How can a small helical binder cover exposed aromatic and aliphatic side chains while also satisfying the charges and backbone groups among them? This site on Activator of basal transcription 1, from Endopterygota, poses that problem. All structures and outcomes here are computed, and none has been measured.

Target sequence: MTQENNELTDVEPIVTNQGSKRPPKRGIIYLSTIPPYMNVSKIREVFGEYGQLGRVYLQLADPESTLEKKKKRNIAKKFTEGWVEFERKSIAKKVAGLLNNTQVNNRKKSKQYDYIWNIKYLSNFKWTHLHERLAYEKAARRQKLRAEIQLAKKRLTSSQQT

Starting minibinder, 71 residues: NEELERLKEEFLNAAKYNLLDSDEFLIMYKQLQEAIQEAIMESGDEEEILELFSEAEYMQLVYEKAMERNQ

The target presents a strand carrying R55, Y57 and L60, with V40 and R44 in one neighboring helix and W127, H131, L134 and K138 in another helical stretch. The binder meets this surface with helices 2 and 3. Each mutant is made from the best design so far and compared with it, and only gains are carried forward.

## Mutant 1: L50Y

Binder L50, in helix 3, lies against target R55 and W127. What does tyrosine do here?

Prediction: L50Y is expected to hurt badly. The ring still touches both residues, but the backbone hydrogen bond to R55 disappears, perhaps because the extra bulk shifts the helix.

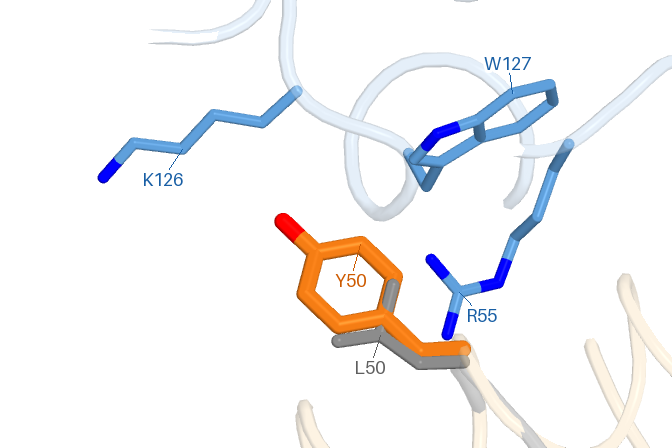
L50Y, with the old side chain in gray, the new in orange, and target R55, K126 and W127 in blue. Here and below, any dashes link polar atoms that lie close in one sampled model; only those that persist from model to model count as bonds in the text.

## Mutant 2: E47I

What happens when binder E47, in helix 3, trades its charge for isoleucine?

Prediction: E47I is about neutral and is not kept. Neither side chain makes lasting contact with the target, which probably explains the indifference.

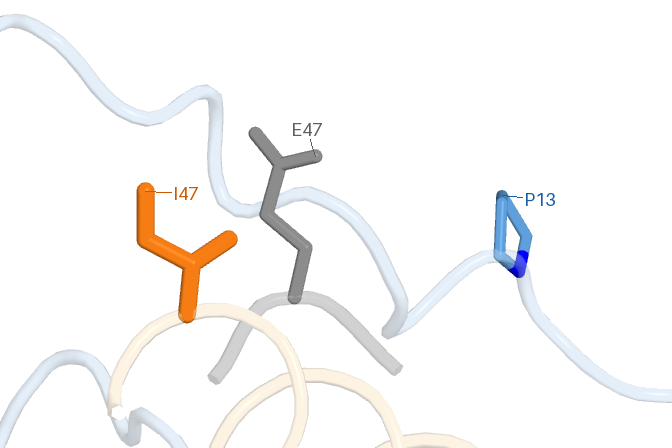
E47I, shown with target P13.

## Mutant 3: A56N

Binder A56, in helix 3, rests its methyl group on target Y57. How does asparagine compare?

Prediction: A56N brings a large predicted loss. The binder can no longer be placed reliably, suggesting that a larger, polar group fits poorly against the ring.

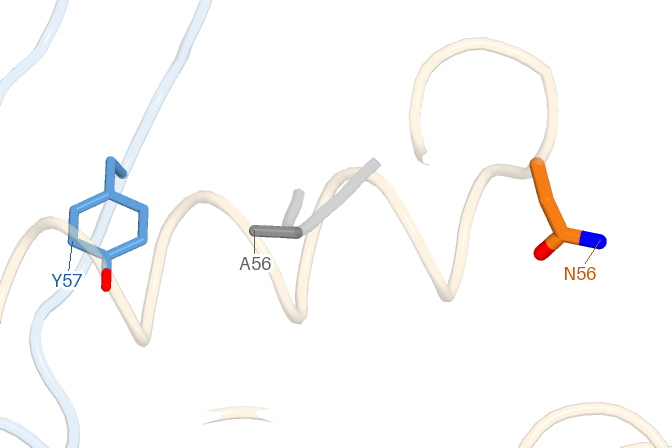
A56N beside target Y57, with the mutant overlaid on the earlier pose.

## Mutant 4: F53K

Binder F53, in helix 3, sits among target Y57, W127 and L130. Can lysine serve here?

Prediction: F53K is expected to hurt severely. No dependable binding arrangement emerges, plausibly because a charge replaces a ring in hydrophobic surroundings.

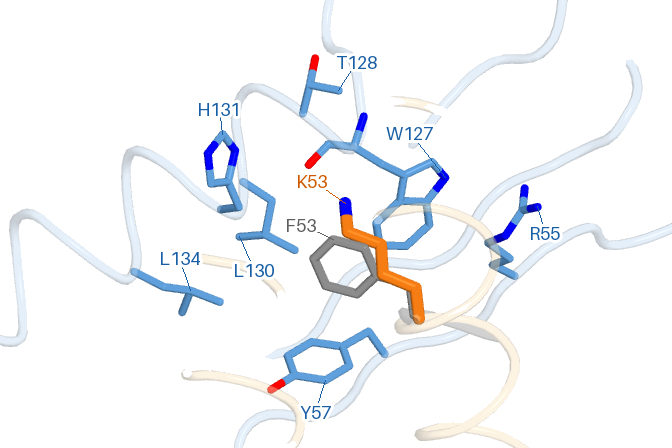
F53K overlaid on the earlier pose, among target Y57, W127 and L130.

## Mutant 5: L50V

How does the shorter, branched valine fare in place of binder L50?

Prediction: L50V is a predicted loss. The backbone hydrogen bond to target R55 and the packing against R55 and W127 persist, so the contacts leave it unexplained.

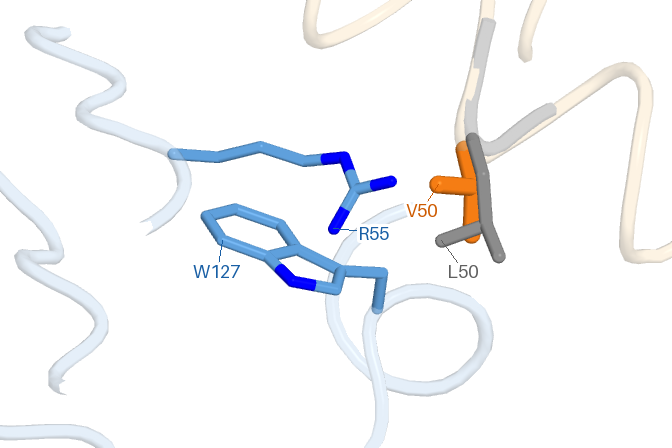
L50V beside target R55 and W127.

## Mutant 6: K30Q

Binder K30, in helix 2, only grazes target L60 and A61. Does glutamine change matters?

Prediction: K30Q makes essentially no difference and is set aside. Glutamine settles against P63 in a target loop, a contact that seems to add little.

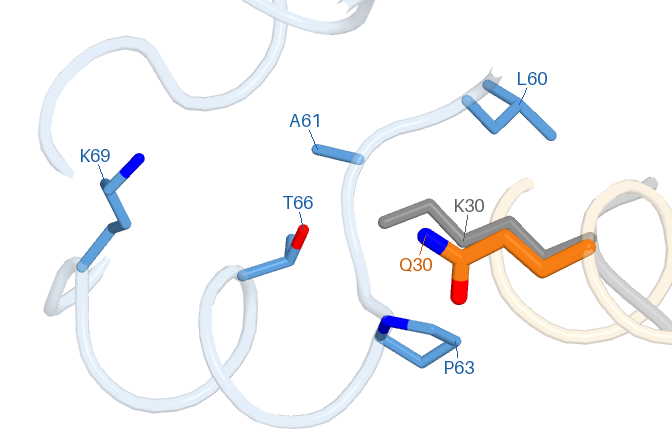
K30Q near target L60, A61 and P63.

## Mutant 7: L50E

What if binder L50 becomes glutamate, opposite in charge to target R55?

Prediction: L50E is expected to hurt. It keeps the old contacts and adds a salt bridge to R55, which binder E57 now also touches. The new pairing may not repay the cost of drawing a carboxylate out of water beside target W127.

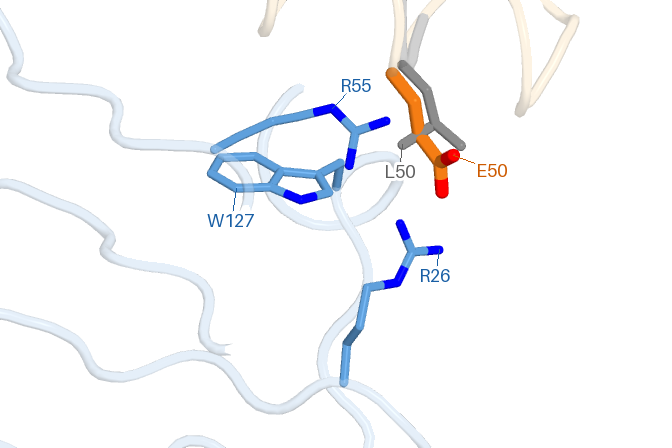
L50E with target R26, R55 and W127.

## Mutant 8: L50M

Can flexible, nonpolar methionine stand in for binder L50?

Prediction: A loss is predicted for L50M. It meets target R55 and W127 as leucine does, so the contacts offer no reason, though leucine's exact shape may matter.

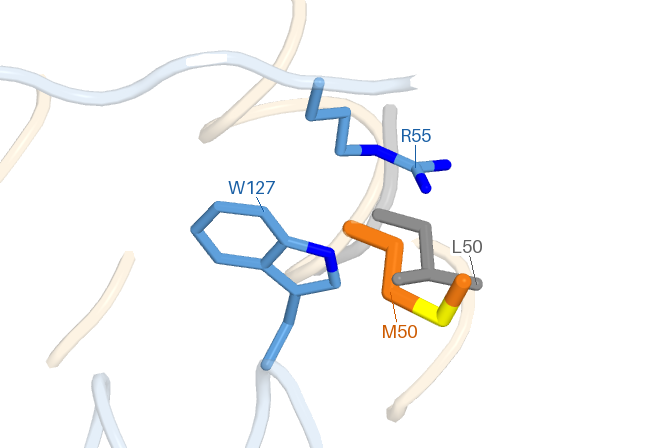
L50M next to target R55 and W127.

## Mutant 9: Q60I

Binder Q60, in helix 3, touches target V40 and hydrogen-bonds to the backbone of target L58. What follows from isoleucine?

Prediction: Q60I gives a large predicted loss. The binder adopts a different pose, with isoleucine against target L60 and K78. Removing the amide may help unseat the original arrangement.

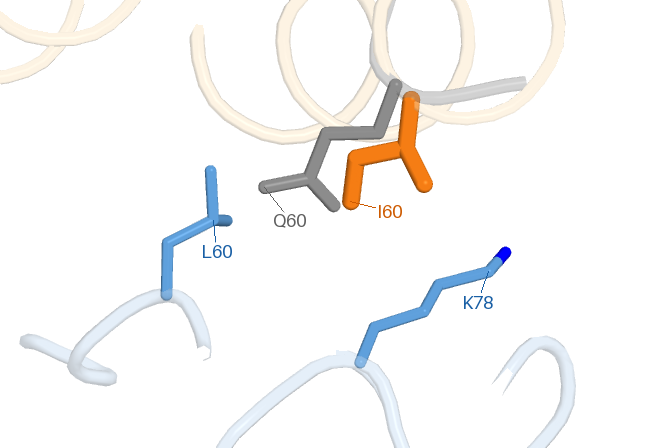
Q60I with target L60 and K78, the old binder overlaid on the new pose.

## Mutant 10: M41Y

Binder M41, in helix 2, lies across target L134, A135 and K138. How does tyrosine do?

Prediction: M41Y is expected to hurt. Of those partners only A135 remains, suggesting that the flat ring fits poorly. A new salt bridge from binder E38 to target R142 and packing of binder F53 against target H131 apparently do not compensate.

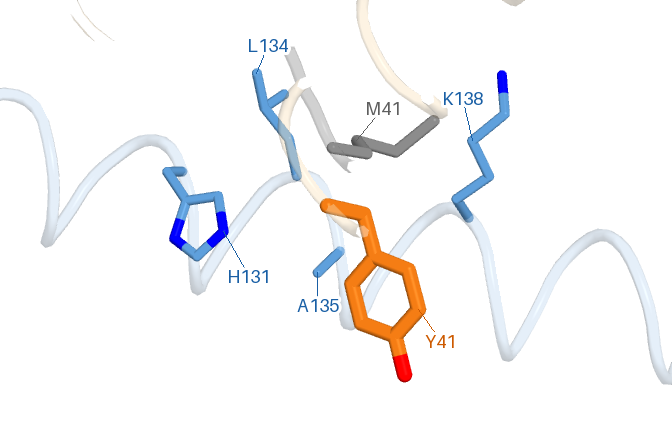
M41Y with target H131, L134, A135 and K138.

## Mutant 11: M41I

How does isoleucine do in place of binder M41?

Prediction: M41I is expected to help, and it joins the best design so far. Isoleucine retains target L134, A135 and K138, while binder I41 and S43 gain backbone hydrogen bonds to target H131. The compact side chain may let this end of the helix settle closer.

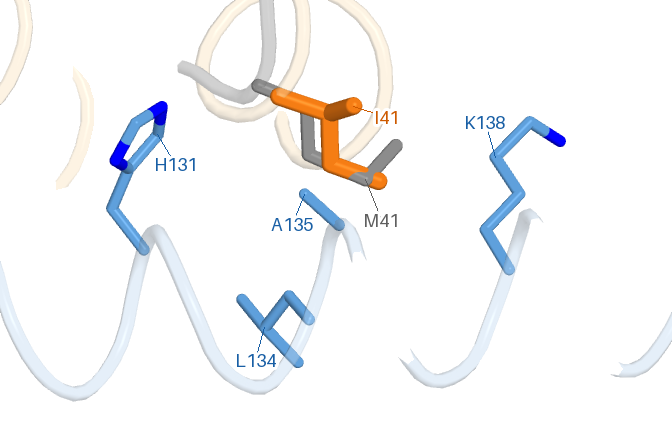
M41I with target H131, L134, A135 and K138.

## Mutant 12: A56N

With I41 now in the binder, what does asparagine do at position 56?

Prediction: A56N is again a large predicted loss. Alanine's contact with target Y57 gives way to an uncertain placement of the whole binder, so the apparent mismatch persists.

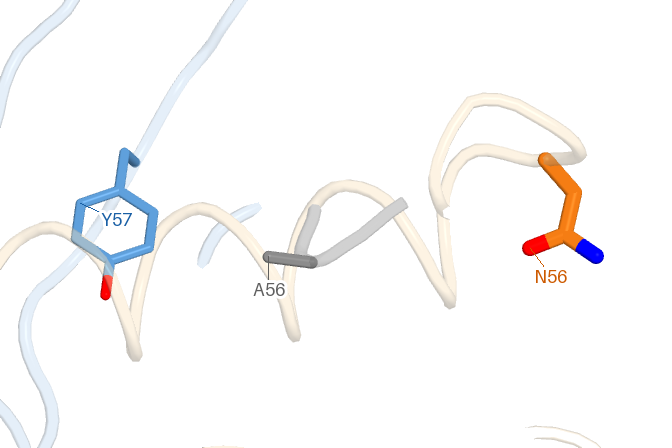
A56N superimposed on the earlier pose, next to target Y57.

## Mutant 13: I49F

Binder I49, in helix 3, leans on target H131. What does phenylalanine offer?

Prediction: I49F is expected to hurt greatly. The ring touches target T128 as well as H131, so lost contacts are not the explanation. Crowding is one possibility.

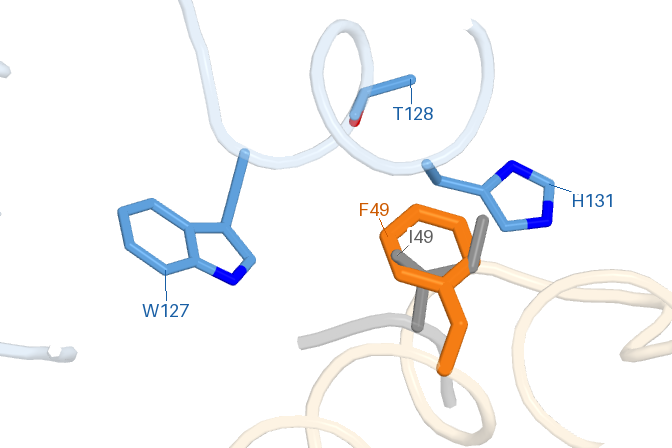
I49F near target W127, T128 and H131.

## Mutant 14: Q60Y

Tyrosine combines a ring with a polar tip. How does it compare with binder Q60?

Prediction: The predicted loss for Q60Y is large. Tyrosine keeps target V40 and adds N39 and F79, while binder D23 reaches target K70. The hydrogen bond to target L58 is gone, and the ring may be too bulky here.

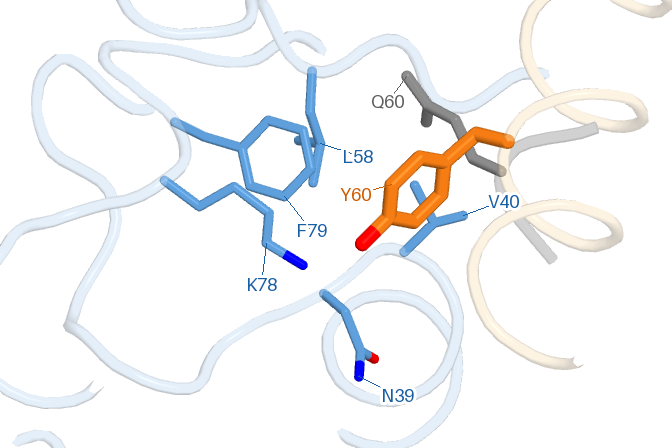
Q60Y among target N39, V40, L58 and F79.

## Mutant 15: A56D

What happens with aspartate in place of binder A56?

Prediction: A56D is expected to hurt sharply. As with asparagine, no trustworthy pose forms, which suggests that the spot against target Y57 resists added size or polarity.

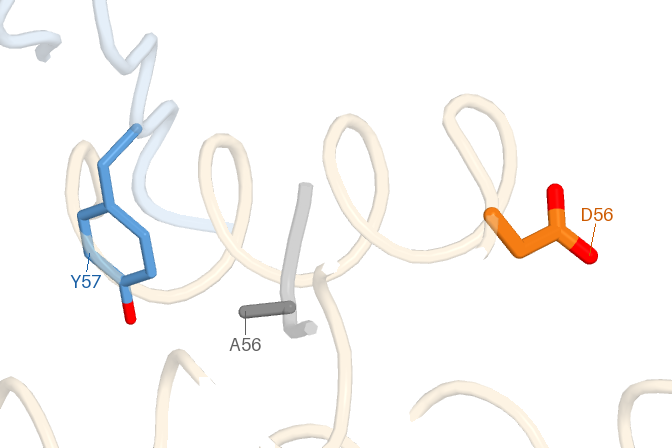
A56D overlaid on the earlier pose, beside target Y57.

## Mutant 16: Q33Y

Binder Q33, in helix 2, touches target L60. What does tyrosine change?

Prediction: Q33Y is a predicted gain and is carried forward with M41I. Tyrosine keeps L60, packs against and hydrogen-bonds to target Y57, and bonds to the target backbone at L58 and L60. Its ring seems to cover the strand while delivering a hydroxyl to it. Meanwhile, binder Q60 gives up its bond to L58 and touches target F79.

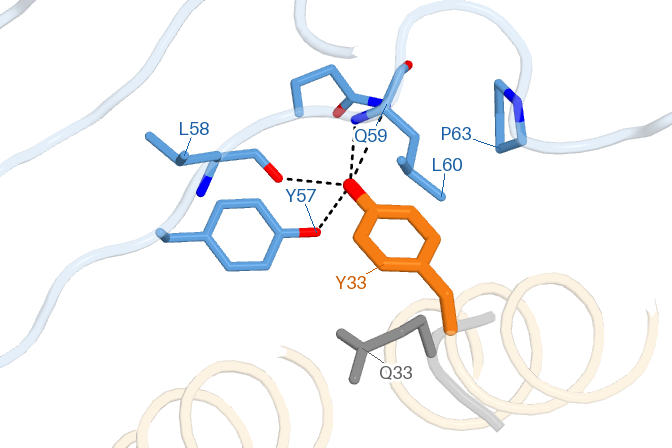
Q33Y along target Y57, L58, Q59 and L60.

## Mutant 17: Y33D

Aspartate can also accept hydrogen bonds. Can it take over from binder Y33?

Prediction: Y33D produces a large predicted loss. Aspartate only brushes target Y57 and is probably too short to reproduce tyrosine's contacts. Binder Q60 leaves target F79 and regains its bond to L58, without rescuing the design.

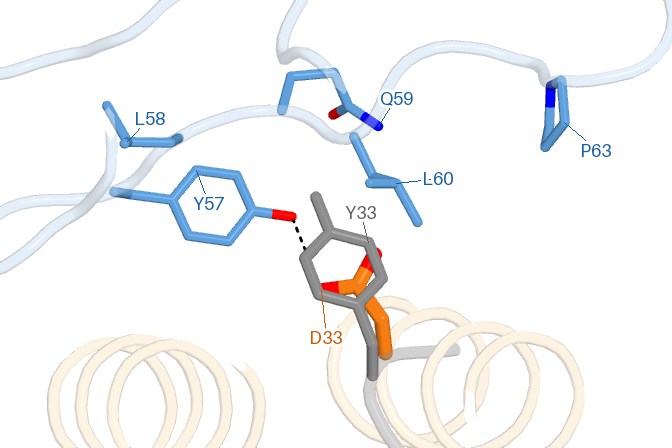
Y33D along target Y57, L58, Q59 and L60.

## Mutant 18: F53M

Binder F53 now contacts target Y57, W127, L130 and L134. How does methionine fare there?

Prediction: F53M is expected to hurt substantially. Only W127 and L130 remain in contact, and hydrogen bonds vanish between binder Y33 and target L60 and between binder L50 and target R55. The ring may brace the wider interface.

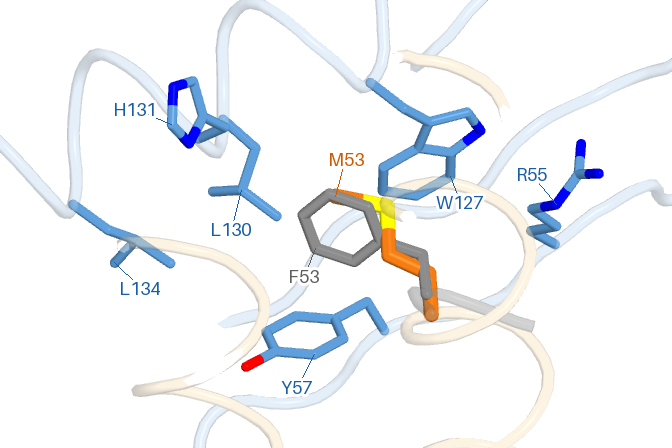
F53M among target Y57, W127, L130 and L134.

## Mutant 19: L50W

What does tryptophan's broad ring do in place of binder L50?

Prediction: A large loss is predicted for L50W. It still touches target R55 but loses W127 and the backbone hydrogen bond. Binder S54 now merely packs against R55, and binder Q37 loses its bond to target Q59. As with tyrosine here, bulk probably disturbs the fit.

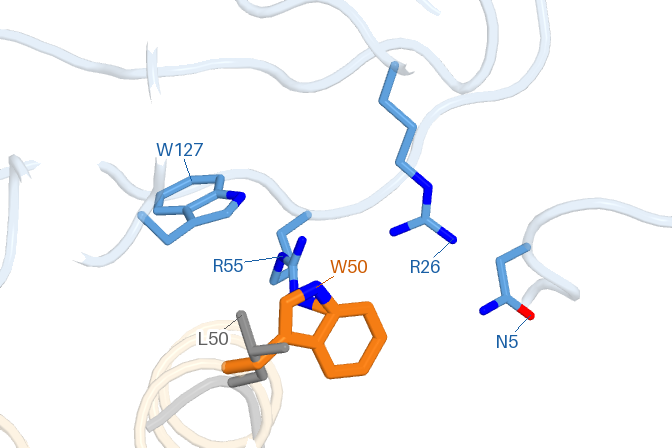
L50W with target R26, R55 and W127.

## What the predictions favor

The best design overall carries M41I and Q33Y, a large predicted gain over the start, with a confidently modelled interface.

Final sequence: NEELERLKEEFLNAAKYNLLDSDEFLIMYKQLYEAIQEAIIESGDEEEILELFSEAEYMQLVYEKAMERNQ

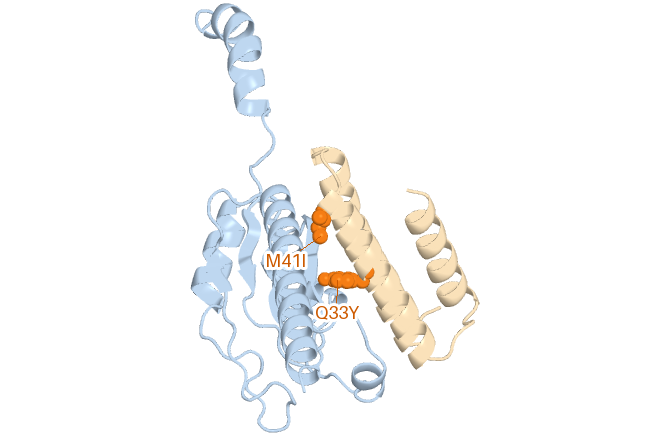
The final complex, with the target in pale blue, the binder in pale orange, and the Q33Y and M41I side chains as orange spheres.

On binder helix 2, the predictions favor tyrosine at 33, to pack and hydrogen-bond along the target strand, and compact, nonpolar isoleucine at 41, against target L134, A135 and K138. On helix 3 they favor a closely fitted hydrophobic face: branched I49 against target H131, L50 against R55 and W127, aromatic F53 in the hydrophobic cluster, and tiny A56 against Y57.

Polar residues surround this face. Glutamine is preferred to isoleucine or tyrosine at binder position 60, although its bond to target L58 appears dispensable once Y33 is present. Binder Q37, S54 and E64 supply hydrogen bonds, and E38 and E57 pair with target K138 and R44, but none of these was varied.

The predictions argue against rings at binder positions 41, 49, 50 and 60, against losing the rings at 33 and 53, and against charged or polar replacements at 50, 53 and 56. At this site, matching shape appears to matter more than simply adding contacts.